Variants of a minibinder against MraZ

The target was the transcriptional regulator MraZ.

Target sequence: MFRGINAITIDTKGRLAIPTRYRSALGAEDKIPLVVTIDTEETCLLLYTAAQWQIIEDNLQKLPSFNAAARRIQRLLIGHATDVEVDANGRVLLPTVLRNYAKLEKDVVMIGQGNKFEVWNKELWESKREQWLAEEASMTDGLPEEMKTFSL

Starting binder: SEDEEILALLYLVLVFATKEEVREFRDFLKKAVKSEKPEKELAKYFLANAKKHGYSLKEAREFARVLARIMKEDRREFRQFFEFIEKLLQ

The predicted pose of the binder on its target:
Amino acid sequence: MFRGINAITIDTKGRLAIPTRYRSALGAEDKIPLVVTIDTEETCLLLYTAAQWQIIEDNLQKLPSFNAAARRIQRLLIGHATDVEVDANGRVLLPTVLRNYAKLEKDVVMIGQGNKFEVWNKELWESKREQWLAEEASMTDGLPEEMKTFSL
Amino acid sequence: SEDEEILALLYLVLVFATKEEVREFRDFLKKAVKSEKPEKELAKYFLANAKKHGYSLKEAREFARVLARIMKEDRREFRQFFEFIEKLLQ
Repeated sequence: MFRGINAITIDTKGRLAIPTRYRSALGAEDKIPLVVTIDTEETCLLLYTAAQWQIIEDNLQKLPSFNAAARRIQRLLIGHATDVEVDANGRVLLPTVLRNYAKLEKDVVMIGQGNKFEVWNKELWESKREQWLAEEASMTDGLPEEMKTFSL
Repeated sequence: SEDEEILALLYLVLVFATKEEVREFRDFLKKAVKSEKPEKELAKYFLANAKKHGYSLKEAREFARVLARIMKEDRREFRQFFEFIEKLLQ
């Protein structure tokens, strides 16, 4: 079960180091298989273990073919899904196409969210966090539409 | 359509839900179908579960509205939605 916010950096090749506190929960193997894909609601990446992604992908394959919006979402999520590995040094290479989608730069934020991680551009995350905190303080409408607009 | 987009988001919530969460929703939905005011019951359910599944309160009300509409006005679409839930539980 993954939780917490981690400010980390990506090297020039697009690799990031998984915080050491998560590595025991990911397993003891020398190479830990993960899957990275896009988030369709926010400008960030989703990172799952291969086992957890298989469950999600099986569910995605069950989506009805007649709902065009559901098919679009299915295609975006599966189409961007890329197998990656945590290497012996605890690093994972994020594909360039996915880094471009999420607008990742040197400084990123990795967030543990139960059975997955989210990887965000640090500046975008901080802006979104401020937005969410302001909306929570006001306790009024507008949060869902602002999030949808921001996530594209 | 707007309702098609809302229903697609609800499908997505279920895709990422655990089997236990899907089973709880299915059992609730069976009761809601027989309710005198299904939209109200659906809204109460979705609002109570919004934080757990990461959708907004506005989305919770939209899910309830759209699902209640197809339950009443488009039985084929509702049956397909329910069959999807059953497939997730297989």

All structures and binding outcomes here were computed, and none was tested by experiment.

1. With the starting design as the point of comparison, the predicted outcome for the binder swaps Y11→H and Q80→I was a large loss. H11 still lay against target L63 and P64, but residue 80 moved from target F66 to P64. Binder E4 and E5 also let go of target N67, A68 and R72, which may explain the cost.

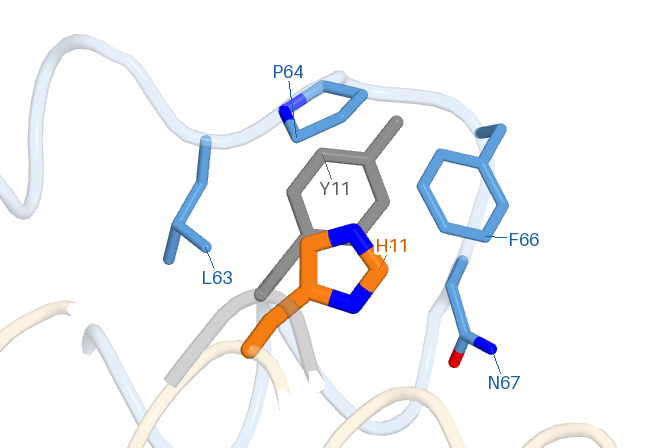
Y11→H, with the old side chain in gray, the new in orange, and target L63, P64, F66 and N67 in blue. Only one of the repeated predictions is pictured each time, with dashes for its possible hydrogen bonds; some don't hold up in repeat predictions, and the text doesn't count them.

2. With E4→D, the binder was expected to bind about equally well. Glutamate had rested on target N67 and hydrogen-bonded to the A68 backbone, whereas the shorter aspartate only grazed N67 and A69. That bond alone seemed dispensable, and the start remained the best design so far.

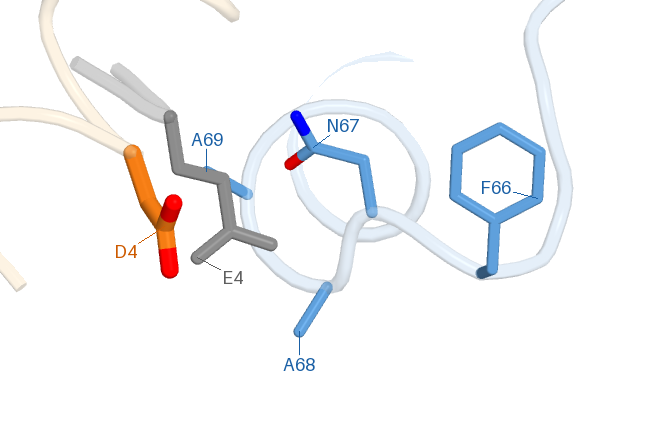
E4→D beside target F66, N67, A68 and A69.

3. Computed affinity following L14→F, L57→K and F84→L turned out far lower. Of the original residues, only F84 had steady target partners, K62 and L63. The variant could not be placed reliably on the target, so its contacts offered no explanation.

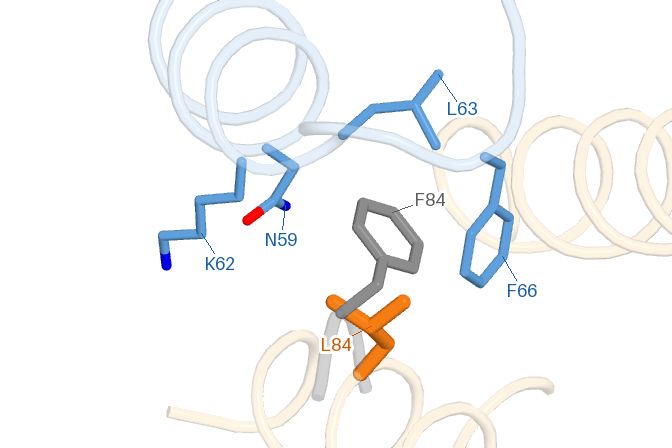
F84→L with target N59, K62, L63 and F66.

4. Together, V15→T and Q80→T rendered the modelled binder less sticky toward the target. T15 kept the backbone hydrogen bond to target N59 and the packing against N59 and L60, but lost L63. Residue 80 again traded target F66 for P64. A hydroxyl may suit those leucines less than a methyl does, though either swap could have been responsible.

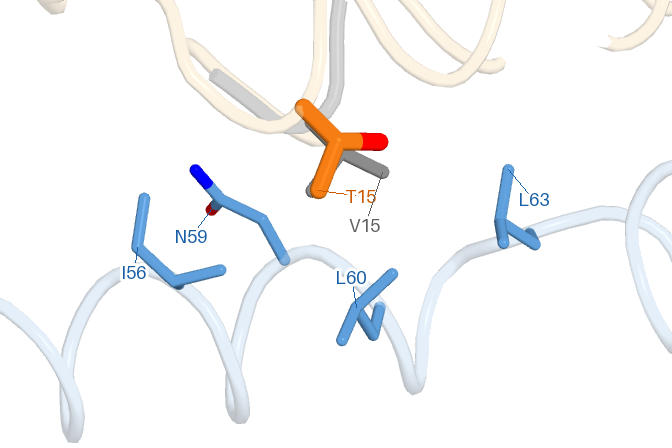
V15→T among target I56, N59, L60 and L63.

5. For L9→Q, S56→M and F84→P, the predicted call was reduced binding. Q9, like the leucine, only brushed target E41, and M56 hardly reached target E135 and E136. Residue 84 left target K62 and L63 for P64. Elsewhere, binder F16 lost target L77, while binder L47 and L88 gained target M147 and K62, respectively. Proline may have distorted the binder's fifth helix.

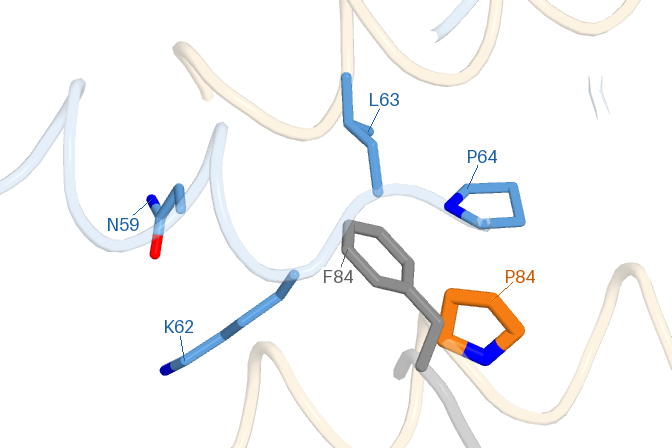
F84→P near target N59, K62, L63 and P64.

6. The predicted affinity of the E5→Q, F16→Y and Q80→R variant sank far below that of the start. Neutral Q5 gave up the salt bridge to target R72, and Y16 kept target Y48 and I56 but lost L77. R80 stayed on target F66. Both the missing charge pair and the added hydroxyl in a hydrophobic patch were plausible costs.

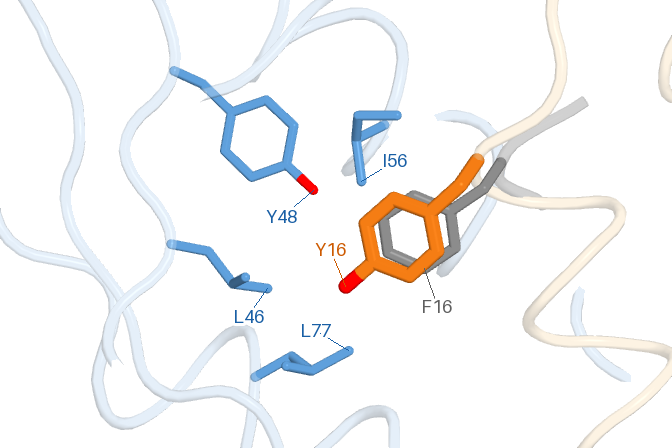
F16→Y with target L46, Y48, I56 and L77.

7. The computed binding outcome for E4→L and L88→F, still against the start, was a large loss. E4 had engaged target N67 and A68, and L88 had leaned on target N59. No dependable arrangement of the new complex emerged, leaving the cause open.

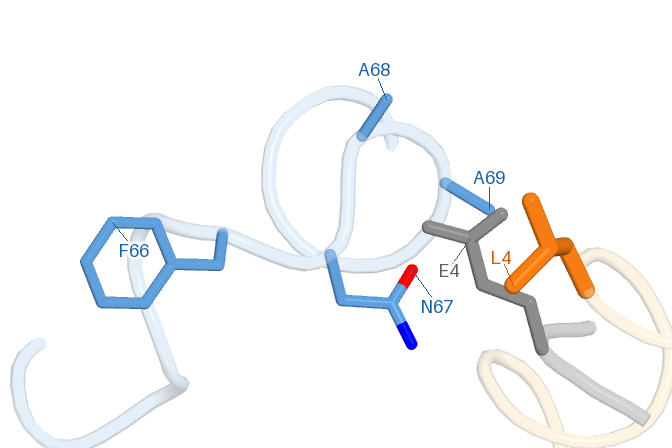
E4→L beside target F66, N67, A68 and A69.

8. With Y11→M, the binder was predicted to bind better. Methionine kept target L63 and P64 and added N67. Binder E4 gained a backbone hydrogen bond to N67 as well, and binder E77 and F84 reached target F66 and P64, respectively. A flexible hydrophobic side chain probably fitted this target loop better than a rigid ring. This became the best design so far.

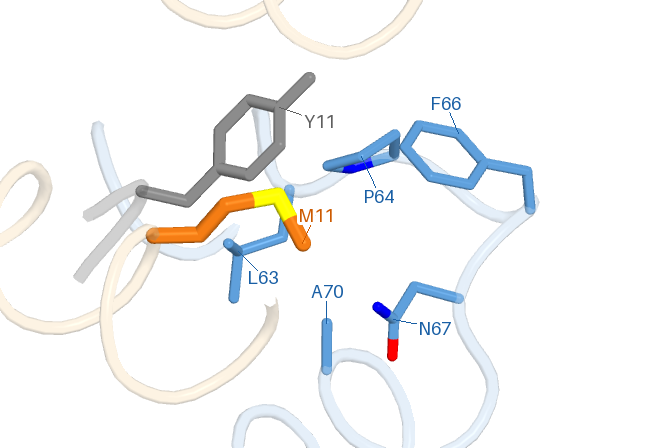
Y11→M against target L63, P64, F66, N67 and A70.

9. Modelled affinity following E4→T and M11→F turned out lower than for the M11 design. F11 touched the same target residues as methionine, while T4 kept only the backbone hydrogen bond to target N67. Binder L57 gained target L143. Since shortening residue 4 had been tolerated earlier, the return of a ring was a reasonable suspect, though it was not tested alone.

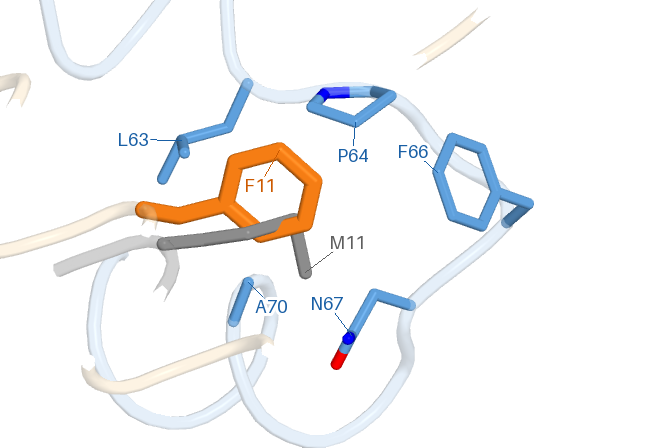
M11→F against target L63, P64, F66, N67 and A70.

10. In the prediction, A8→L, K51→L and E77→H made the binder far less sticky. L8 still met target A69 and A70, and H77 still met F66, but L51 could not keep the salt bridge to target E136. Binder E4 lost target N67 and A68, although M11 gained F66. The bulkier residue 8 may have wedged the start of the first helix away from the target.

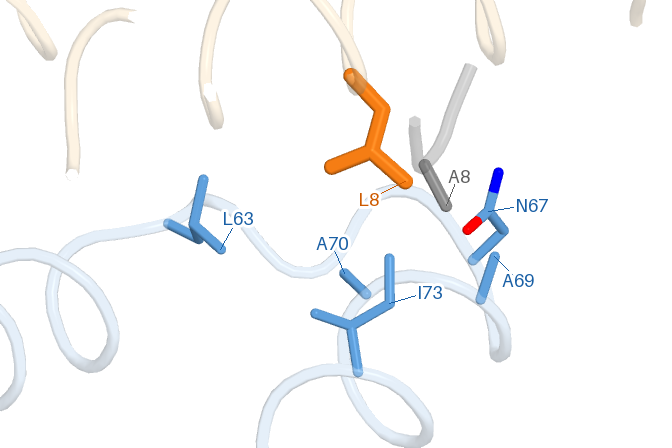
A8→L among target L63, N67, A69, A70 and I73.

11. For K87→E, the predicted call was little change in binding. The hydrogen bond to target K62 persisted, perhaps because it involved backbone, and glutamate added some packing there. Reversing the charge produced no salt bridge, and the swap was not kept.

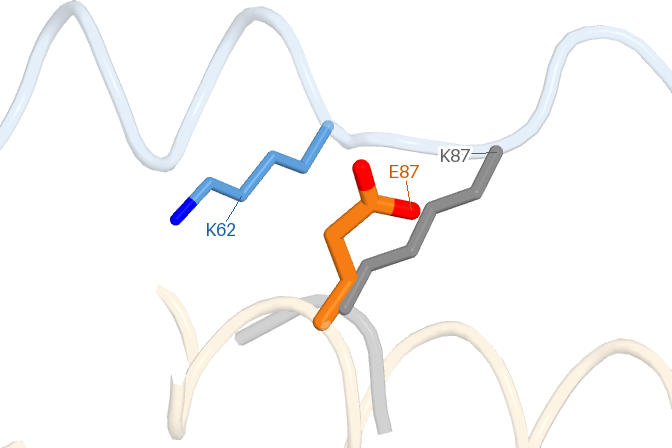
K87→E beside target K62.

12. The L7→F variant's expected affinity stayed roughly level with the best design so far. Leucine had skimmed target F66 and N67, whereas phenylalanine settled against F66. Pairing these aromatic rings apparently added little, and L7 stayed.

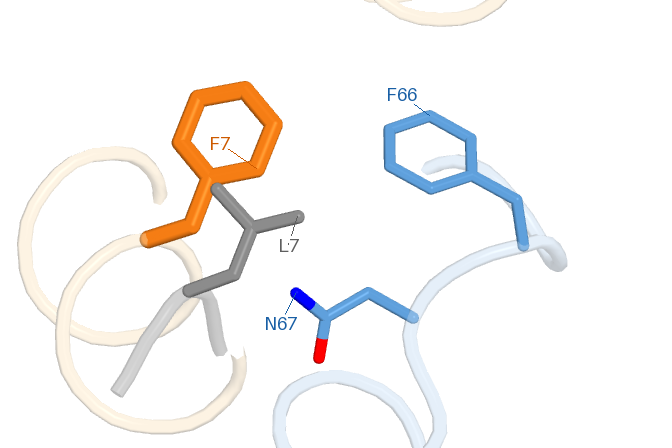
L7→F near target F66 and N67.

13. The predicted binding outcome for F16→N, compared with the M11 design, was a large loss. Phenylalanine had nestled against target Y48, I56 and L77. Asparagine instead hydrogen-bonded to target N59, and the binder shifted: its M11 gained target F66, but E4 loosened from N67 and A68, and L9 left E41. In this design, the ring seemed to act as an anchor.

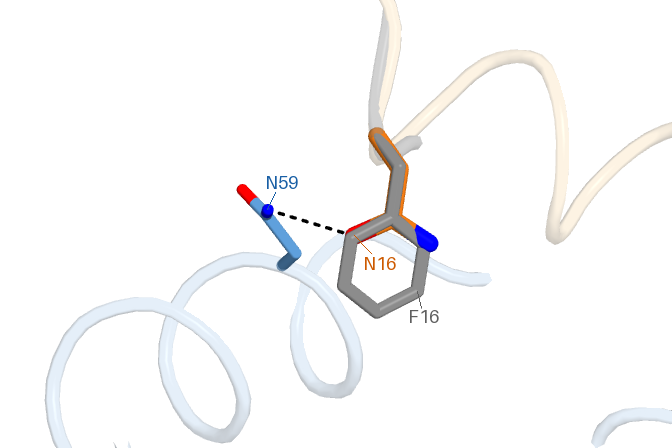
F16→N near target N59, with the old binder laid onto the new pose.

14. With L7→I, Q80→I and F84→W, the binder was expected to bind far worse. I7 only grazed target N67, I80 stayed on F66, and W84 retained K62, L63 and P64 while adding a hydrogen bond to the K62 backbone. However, binder M11 lost target N67, and binder E77 lost F66. These modest changes did not readily explain so large a drop.

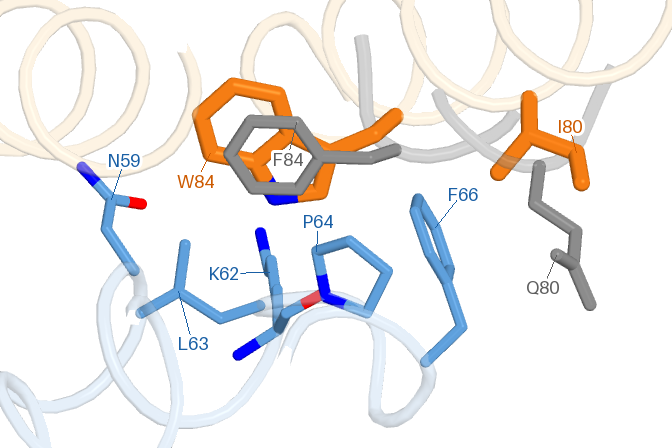
F84→W and Q80→I with target N59, K62, L63, P64 and F66.

15. Computed affinity following L57→W turned out essentially unchanged. Leucine had touched target M139, and tryptophan extended across G142, L143 and P144 too. Binder E59 also no longer sat near the like-charged target E41. The contacts did not explain why this brought no gain, and the swap was not carried forward.

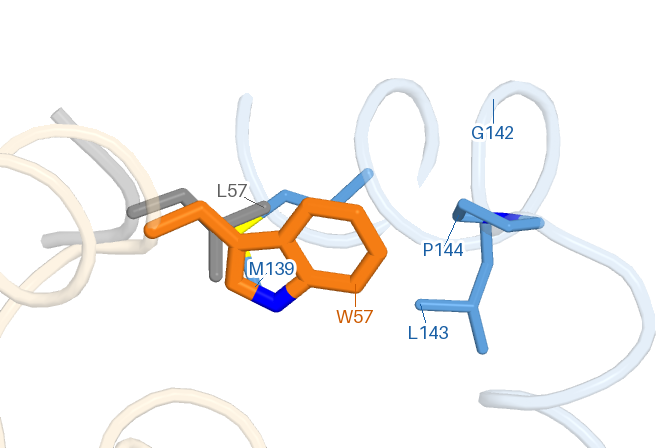
L57→W along target M139, G142, L143 and P144.

16. Together, L9→R and E59→R rendered the modelled binder stickier. Where leucine had simply rested on target E41, R9 hydrogen-bonded to the side chain and backbone of T40 and lay against T40, E41 and I73, despite the nearby positive charge of target R72. R59 replaced a like-charge approach to target E41 with a salt bridge. Either swap could have supplied the gain, and both joined M11 in the best design so far.

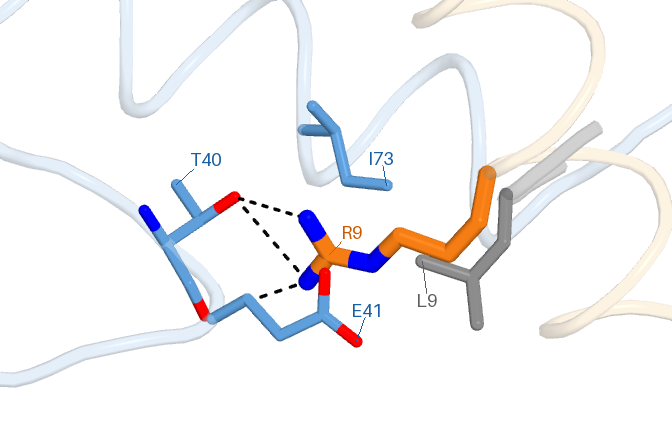
L9→R with target T40, E41 and I73.

17. For F16→N, K44→R and A48→L, the predicted call was enhanced binding. N16 lost target L77 but kept I56, hydrogen-bonded to Y48 and made a backbone hydrogen bond with N115. Binder residues 44 and 48 had no lasting target contact before or after, and binder K87 took over from L88 in packing against target K62. Unlike in variant 13, the arginines at 9 and 59 may have held the binder in place, or the swaps at 44 and 48 may have helped indirectly. All three swaps were kept.

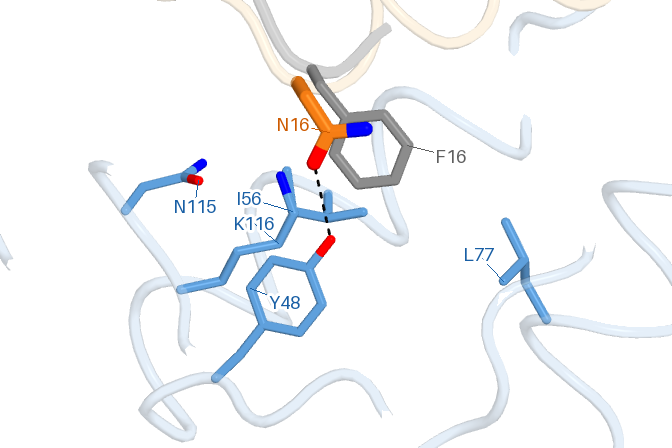
F16→N among target Y48, I56, L77, N115 and K116.

The best design overall was variant 17, carrying L9→R, Y11→M, F16→N, K44→R, A48→L and E59→R. It was predicted to bind far better than the start, with a confidently modelled interface.

Final binder: SEDEEILARLMLVLVNATKEEVREFRDFLKKAVKSEKPEKELARYFLLNAKKHGYSLKRAREFARVLARIMKEDRREFRQFFEFIEKLLQ

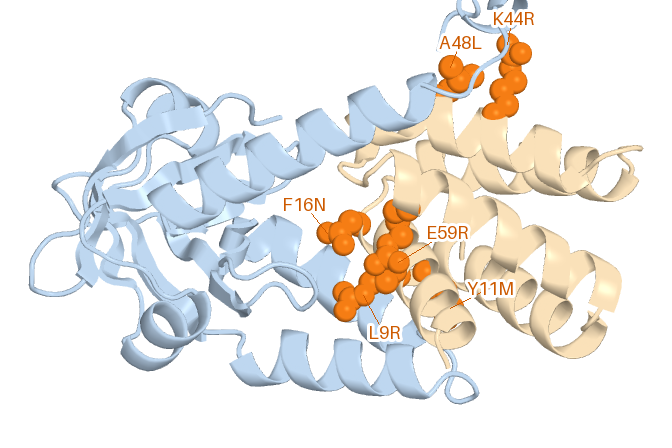
The whole final complex, with the target in pale blue, the binder in pale orange and the side chains that differ from the start as orange spheres.

Against MraZ, the predictions favored an interface carried by the binder's first helix. They preferred flexible, hydrophobic methionine at 11 against target L63, P64 and N67, alongside small A8 against target A69 and A70, and nonpolar L12 and V15 against target I73, L60 and L63. Around target T40 and E41, they favored arginines at binder 9 and 59, tested only as a pair. Binder position 16 needed its phenylalanine in the earlier setting, and asparagine succeeded only in company with R9, R59, R44 and L48.

The favored design also retained acidic E5 opposite target R72, and Q80 and F84 along the target stretch from K62 to F66. Variants that changed these, enlarged A8 or made V15 polar all lost predicted affinity, so such swaps looked best avoided, although each came with others. Larger rings at binder 7 or 57 added contact without a predicted benefit.